# Nanobody designs against a DUF1801 domain-containing protein

The target was a DUF1801 domain-containing protein from Flavobacteriaceae.

Target sequence: MKTIDGYIDEASEVTIPIISHLRVLIHKASPEITENIKWNSPSFELDGKIICSIMAFKKHVNFMFSHGKQFRDNPNLLVNIGEKFNMKGIKQITKISDLPDDKILIKYIQEAVRFSKGY

Starting nanobody, numbered sequentially along its chain: DVQLVESGGGLVHPGGSLRLSCAASGRESNFEAMGWFRQAPGKDREFVAAIKWYGGITYYADSVQGRFTISRDNDKNSVYLQMNSLKPEDTAVYYCAASYTLRGYSRVSGYKYWGRGTQVTVSS

This is the structural model for those sequences.
Amino acid sequence: MKTIDGYIDEASEVTIPIISHLRVLIHKASPEITENIKWNSPSFELDGKIICSIMAFKKHVNFMFSHGKQFRDNPNLLVNIGEKFNMKGIKQITKISDLPDDKILIKYIQEAVRFSKGY
Amino acid sequence: DVQLVESGGGLVHPGGSLRLSCAASGRESNFEAMGWFRQAPGKDREFVAAIKWYGGITYYADSVQGRFTISRDNDKNSVYLQMNSLKPEDTAVYYCAASYTLRGYSRVSGYKYWGRGTQVTVSS
Repeated sequence: MKTIDGYIDEASEVTIPIISHLRVLIHKASPEITENIKWNSPSFELDGKIICSIMAFKKHVNFMFSHGKQFRDNPNLLVNIGEKFNMKGIKQITKISDLPDDKILIKYIQEAVRFSKGY
Repeated sequence: DVQLVESGGGLVHPGGSLRLSCAASGRESNFEAMGWFRQAPGKDREFVAAIKWYGGITYYADSVQGRFTISRDNDKNSVYLQMNSLKPEDTAVYYCAASYTLRGYSRVSGYKYWGRGTQVTVSS
């Protein structure tokens, strides 16, 4: 599969809503982000740098950032998703409610973009 | 908790125009595809138009190509159907539909969520 559309078409019914939710929010957070497939997984990139990626499995999704430092500044979010969070992203997402609220998640993606630009 | 709410239906003479709106709400309403279907009395629900969220690619049934235009407003999480050159054959209840995939965009079975519909009547 060479496109995120193709990736979604082959994903499980459990993970499709999660992948679509993340894809929409990533583009809302930064319209300049472009799509790629790297290592058989959706990769979201800016100026040739990976900002974040989605890895879908049969029953869950992992959402990973290239840099996880934006999570360190919000310990309350870590408590809310701490069982599924590591410093690089959110793991074991089985339903959309496992994710932070949309506005919070958008802010985290925007912070990842800012870090990729050197800050 | 997904809700789709259509509006903009009504009565119009042949050759007239109407614009339908569909607002999506709810945490899980970040859809890959939204579309319009219609159902005339005594007939099956049939595909009218669909739009892909990313990239904005549009699809139309042959019977409406060139007369209807689907569009979206990402900020309002809404999709619109501009219906021009309306004919009596366009009389139907129009339903908004949404899916997390584009697979099956022209089939009822391709959509998980549906609005309650809005009546469009084209009559002399």

All structures and binding outcomes here were computed by a model rather than measured.

## Aromatic and polar contacts across the CDR loops

The first design carried Phe31Thr + Tyr54Thr. In CDR1, Phe31 only grazed target Ser20 and Val24, while Tyr54 in CDR2 lay against target Arg23, His27 and Glu35. With both mutations introduced, predicted binding was far looser than for the starting baseline. No reliable pose emerged. Threonine offers much less surface than an aromatic ring, but the loss could not be assigned to either site.

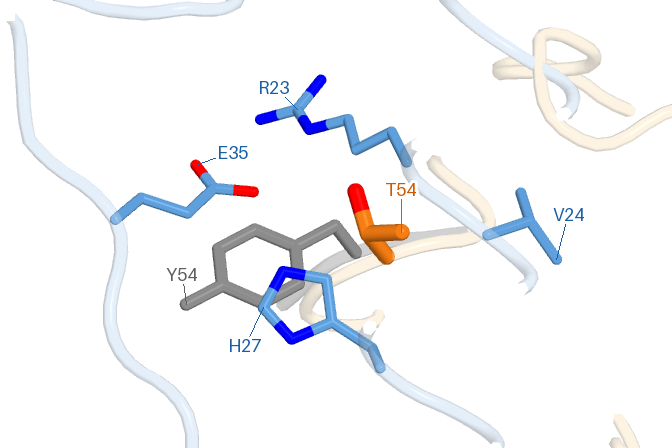
Tyr54Thr overlaid on the baseline pose near target Arg23, Val24, His27 and Glu35, with the old side chain gray, the new one orange and target residues blue. The close-ups each come from a single predicted structure, whose polar contacts are dashed; the discussion ignores those that don't recur across predictions.

Leu102Phe changed a CDR3 residue that had no consistent contact with the target. The prediction was a probable wash, and the baseline stayed. The phenylalanine found no steady partner either, which likely explained the indifference.

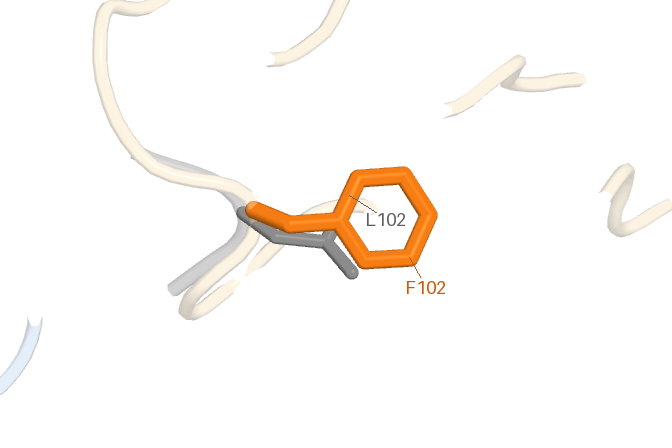
Leu102Phe, with no target residue near enough to draw.

Asn30Asp + Trp53Leu altered CDR1 and CDR2. Asn30 hydrogen-bonded to target His21 and Lys28, bonded through its backbone to Ser20, and rested on His21 and Val24. Trp53 covered target Val24, His27 and Lys28. The binder bearing both mutations was predicted to underperform the baseline by a wide margin, and could not be placed with confidence. Aspartate gives up the amide's hydrogen-bond donor and leucine covers less helix than tryptophan, so either could have contributed.

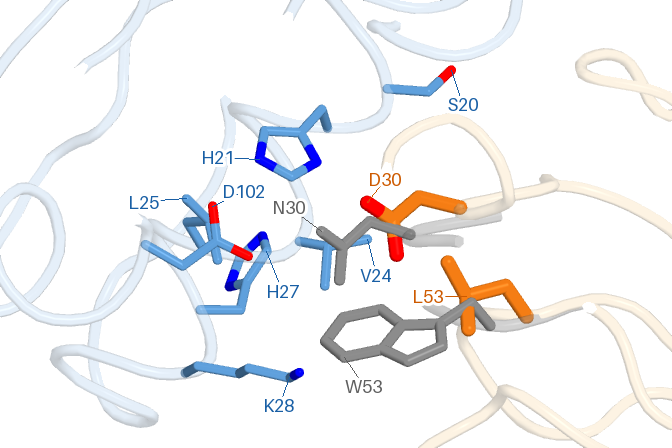
Asn30Asp + Trp53Leu near target Ser20, His21, Val24, Leu25, His27, Lys28 and Asp102.

Next came Glu28Arg + Tyr100Gly + Thr101Leu. Glu28 in CDR1 leaned on target Ile96. In CDR3, Tyr100 sat on target Ile16, Pro17 and Ser20, and Thr101 brushed Ile8. This read as a probable large loss in affinity, with no dependable pose. Stripping the ring from that largely nonpolar patch was a plausible cause, though the other mutations were not tested separately.

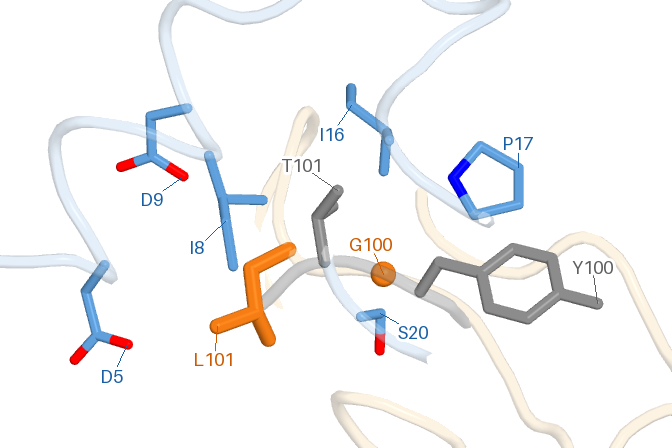
Tyr100Gly + Thr101Leu overlaid on the baseline pose near target Asp5, Ile8, Asp9, Ile16, Pro17 and Ser20.

Thr101Phe + Arg103Met replaced CDR3 residues that made only glancing contact, with target Ile8 and Asp9 respectively. With these in place, the binder was predicted to bind much worse, and its placement was uncertain. The nearby target surface is acidic, so trading a hydroxyl and a positive charge for hydrophobic groups may have suited it poorly.

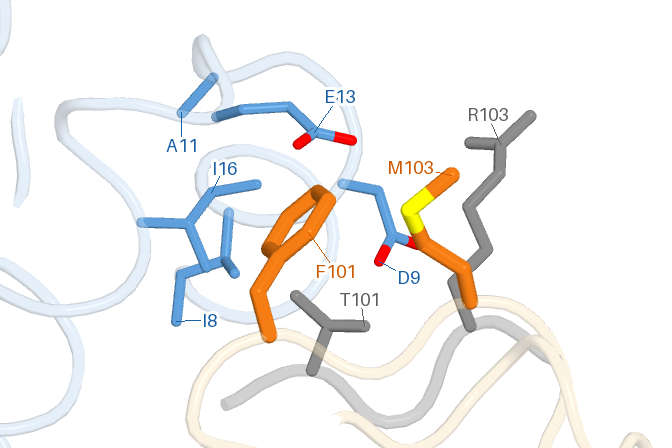
Arg103Met + Thr101Phe overlaid on the baseline pose near target Ile8, Asp9, Ala11, Glu13 and Ile16.

## CDR1 and its neighbours

Arg27Ile + Glu32Asn removed charges from CDR1. Arg27 formed a salt bridge with target Asp102, lay against Ile96 and hydrogen-bonded to the backbone of Ile96, Leu99 and Pro100. Glu32 paired with target Arg23 but also sat near the like-charged Asp5. Modelled binding became far looser, and no trustworthy pose remained. Isoleucine cannot reproduce arginine's polar network, which made position 27 a reasonable suspect without isolating it.

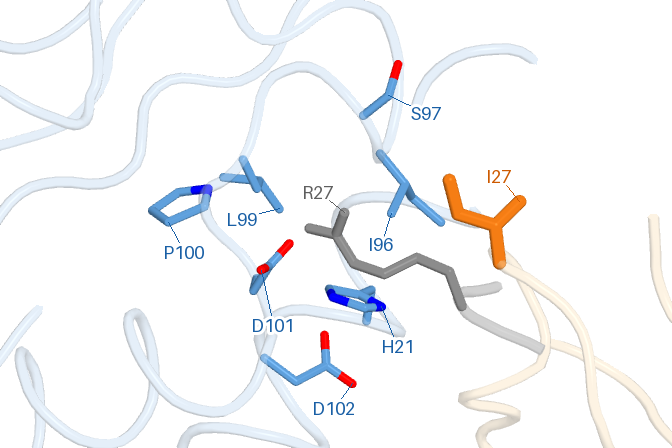
Arg27Ile near target His21, Ile96, Ser97, Leu99, Pro100, Asp101 and Asp102.

Arg27Asn + Tyr100Met + Thr101Val changed the same arginine, together with the tyrosine on target Ile16, Pro17 and Ser20 and the threonine beside Ile8. The prediction was a severe impairment, without a credible pose. Asparagine lacks arginine's reach and charge, and methionine lacks a flat ring, so both ends of the interface may have suffered.

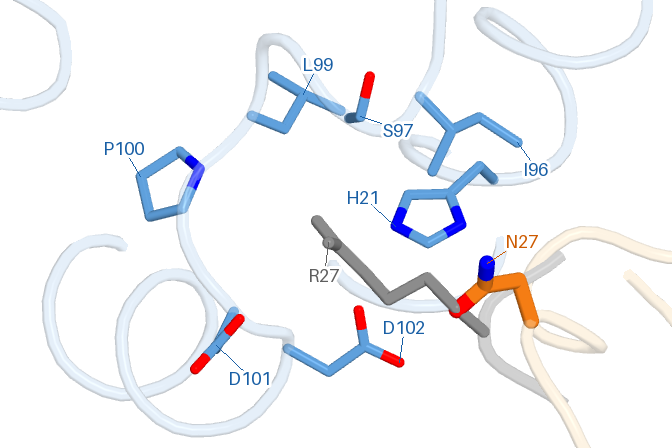
Arg27Asn overlaid on the baseline pose near target His21, Ile96, Ser97, Leu99, Pro100, Asp101 and Asp102.

Phe31Tyr added a hydroxyl to the ring that skimmed target Ser20 and Val24. The binder bearing it fell far below the baseline in predicted binding and had no reliable placement. Such light contacts did not explain the result. Phe31 may instead have supported the loop from within, in a space intolerant of a polar addition.

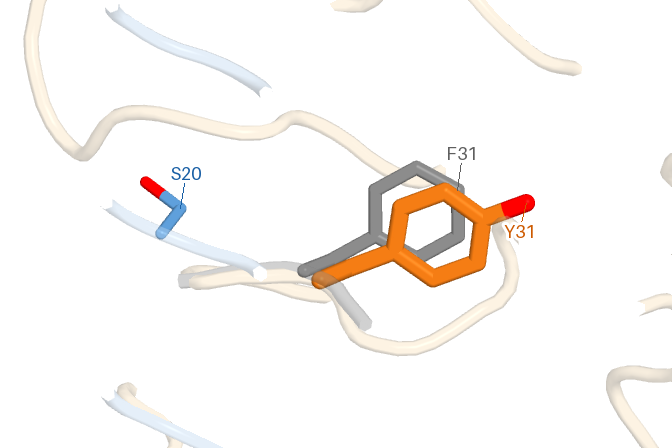
Phe31Tyr near target Ser20.

Asn30Tyr + Thr101Arg + Leu102Phe replaced the asparagine bonded to target Ser20, His21 and Lys28, the threonine near Ile8, and the leucine with no steady partner. This read as a probable gain in affinity, and it became the baseline. Tyr30 spread over target His21, Val24, Leu25 and Asp102 and hydrogen-bonded to Asp102, while Arg101 formed a salt bridge with target Glu13. The backbone of Arg27 gained a bond to target His21, although its bonds to the Ile96 and Leu99 backbone disappeared. Phe102 still lacked steady contact and had been neutral alone, so the broader ring at 30 and the charge at 101 were the likelier contributors.

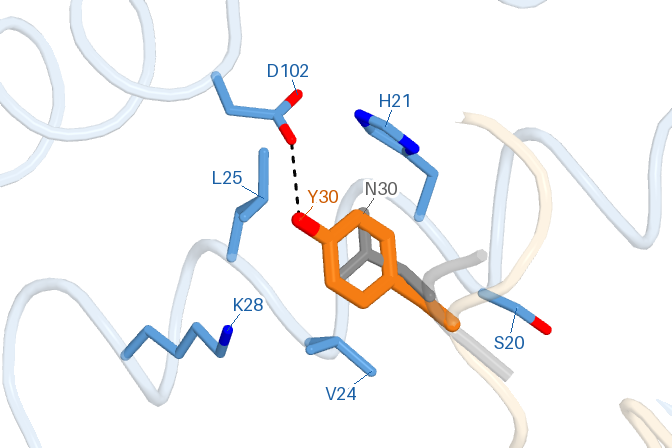
Asn30Tyr near target Ser20, His21, Val24, Leu25, Lys28 and Asp102.

Glu32Gly + Gly55Arg removed the glutamate between target Arg23 and Asp5 and replaced a CDR2 glycine that had no regular contact. With the pair introduced, predicted binding was tighter, and both were carried forward. Neither new residue engaged the target steadily, but Tyr54 picked up packing on target Arg23, and Arg101 bonded to the backbone of target Asp9 and Ala11. Relieving repulsion from Asp5 may have outweighed the lost salt bridge, although the effect of Arg55 could not be separated.

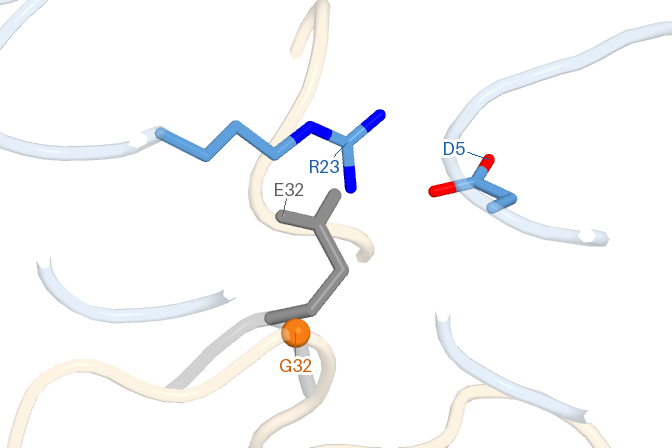
Glu32Gly near target Asp5 and Arg23.

## The rim of the interface and the CDR3 contacts

Ile57Thr changed a CDR2 residue with no lasting target contact. It was a probable wash in the model and was not kept. Threonine also stayed clear of the target, suggesting that this position contributed little.

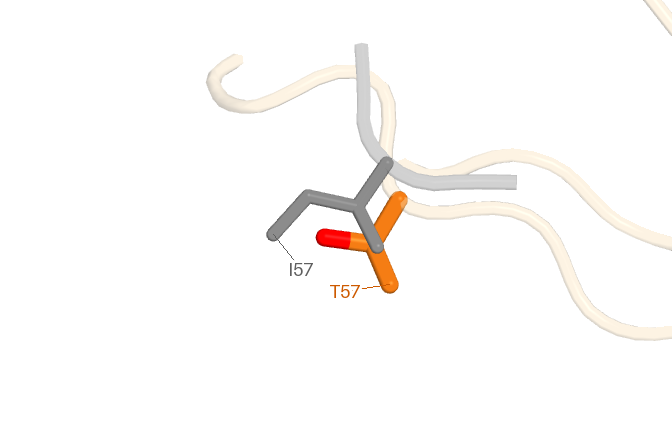
Ile57Thr, with no target residue in drawing range.

Phe31Pro + Tyr100Arg + Arg103Gln followed. Phe31 had no steady contact in this baseline, and Tyr100 covered target Ile16, Pro17 and Ser20. Arg103 now rested on target Asp9, made hydrogen bonds with it involving the backbone on each side, and formed a salt bridge with Glu10. This binder was predicted to underperform the baseline badly. Arg100 kept Ile16 and Pro17 but lost Ser20, while Gln103 stayed on Asp9 without the salt bridge. Pro31 made no steady contact, yet Arg27 lost its bonds to target His21 and Pro100. Distortion of CDR1 may therefore have compounded the CDR3 losses.

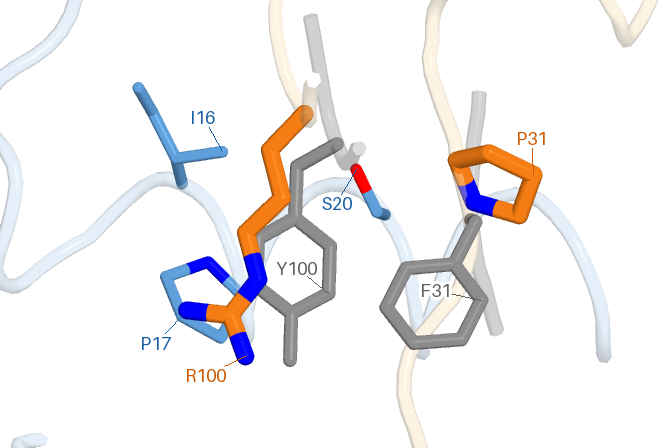
Tyr100Arg + Phe31Pro near target Ile16, Pro17 and Ser20.

Phe102Tyr altered a residue whose backbone now hydrogen-bonded to target Asp9. The computed result read as no real difference in affinity, so phenylalanine stayed. Tyr102 kept that bond, lay against target Asp5 and Ile8, and hydrogen-bonded to Arg23. Tyr100 meanwhile slipped off target Ser20, which may have offset the additions.

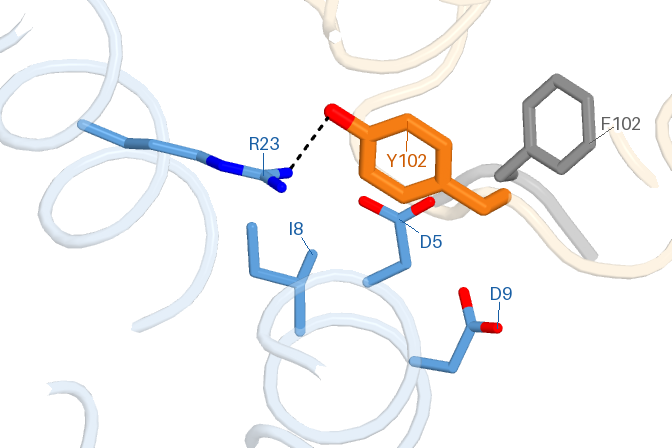
Phe102Tyr near target Asp5, Ile8, Asp9 and Arg23.

Tyr54Gln replaced the CDR2 ring lying on target Arg23, His27 and Glu35. With it in place, the binder plausibly bound about the same, and the baseline was unchanged. Gln54 retained Arg23 and His27 but not Glu35, and Tyr30 gained packing on target Asp102. A long polar side chain apparently sufficed, which pointed toward Phe31Thr in the first design without clearing the shorter Thr54.

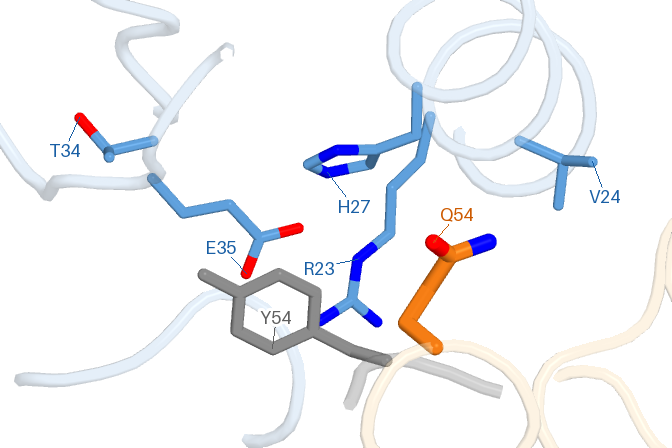
Tyr54Gln near target Arg23, Val24, His27, Thr34 and Glu35.

Ala33Leu enlarged a CDR1 residue that had no steady target contact. With this mutation alone, predicted binding was tighter, and it joined the baseline. Leu33 did not engage the target either. Arg101 gained a bond to the backbone of target Ile8, while Tyr54 lost its packing on target Arg23. The effect was probably indirect, perhaps through better support for CDR3.

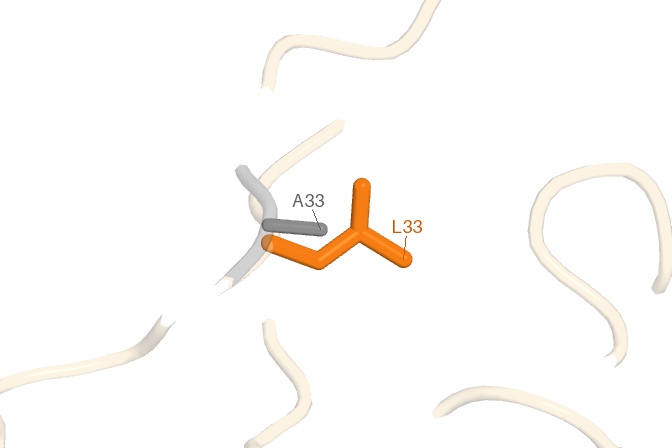
Ala33Leu, with no target residue close enough to show.

## The acidic patch and the adjoining helix

Lys52Arg + Arg101Asn changed the CDR2 lysine paired with target Asp5 and the CDR3 arginine that bridged to Glu13, rested on Ile16 and bonded to the backbone of Ile8, Asp9 and Ala11. The prediction was a large impairment, and neither was kept. Arg52 preserved its salt bridge, but Asn101 retained only the Ile16 packing. Despite some gains elsewhere, Trp53 also came off target Val24 and His27, and Tyr54 off Glu35. Losing the arginine network was a likely cause, though the bulkier Arg52 may have disturbed CDR2 as well.

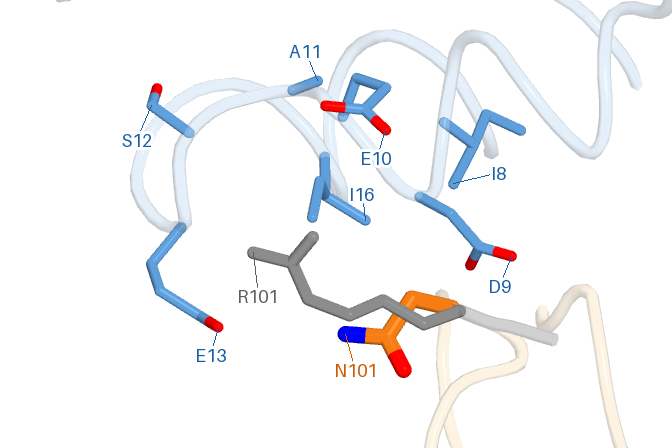
Arg101Asn near target Ile8, Asp9, Glu10, Ala11, Ser12, Glu13 and Ile16.

Tyr100Ala removed the ring from target Ile16, Pro17 and Ser20. The binder bearing it was predicted to underperform the baseline, clearly but not drastically. Ala100 only skimmed target Ile8, Ile16 and Ser20. Hydrogen bonds also vanished from Tyr30 to target Ser20, from framework Asn74 to target Lys28, and from Arg101 to target Ile8. The ring seemed both to cover the helix and to help seat the rest of the binder.

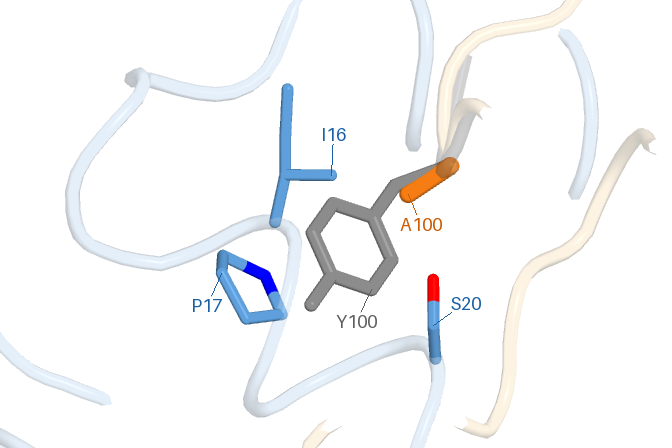
Tyr100Ala near target Ile16, Pro17 and Ser20.

Phe31Arg + Arg103Phe replaced the ring just touching target Ser20 and the arginine engaged with Asp9 and Glu10. This read as a probable large loss in affinity, and the baseline stood. The pose shifted, with Arg31 on target Val24 and Phe103 keeping only its backbone bond to Asp9. Arg27 lost its links to target His21, Pro100 and Asp102. New contacts, including a salt bridge from Glu28 to target Lys28, evidently did not compensate. Both an unsettled CDR1 and the missing charge at 103 could have been responsible.

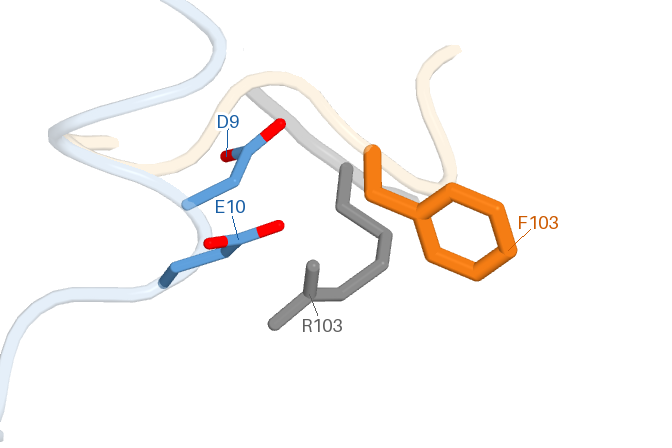
Arg103Phe near target Asp9 and Glu10.

## The interface as a whole

The best design carried Asn30Tyr + Glu32Gly + Ala33Leu + Gly55Arg + Thr101Arg + Leu102Phe. It was predicted to bind far better than the starting nanobody, with a confidently modelled interface.

Final sequence: DVQLVESGGGLVHPGGSLRLSCAASGRESYFGLMGWFRQAPGKDREFVAAIKWYRGITYYADSVQGRFTISRDNDKNSVYLQMNSLKPEDTAVYYCAASYRFRGYSRVSGYKYWGRGTQVTVSS

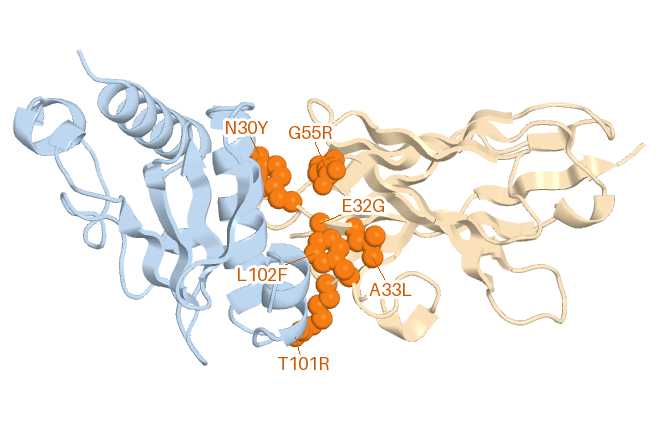
The final complex, with the target pale blue, the binder pale orange and side chains that differ from the start as orange spheres.

The predictions favored positive side chains facing the target's acidic residues: Arg27 at Asp102, Lys52 at Asp5, Arg101 at Glu13 and Arg103 at Glu10. Arginine's reach and hydrogen-bond donors also suited the exposed target backbone. Designs that removed these arginines all fared poorly, though each carried other mutations.

Along the target helix from Ile16 to Lys28, the predictions favored broad aromatic side chains at binder positions 30, 53 and 100, with the most direct evidence for Tyr100. Position 54 accepted glutamine, and positions 57 and 102 tolerated the substitutions tried. Behind the contacts, the model favored leucine at 33 and, as a pair, glycine at 32 with arginine at 55.

The changes to avoid, by these predictions, were stripping positive charge from CDR3, shrinking Tyr100 and replacing Phe31. That phenylalanine hardly met the target, yet every design without it was predicted to bind far worse, even when the only change was an added hydroxyl.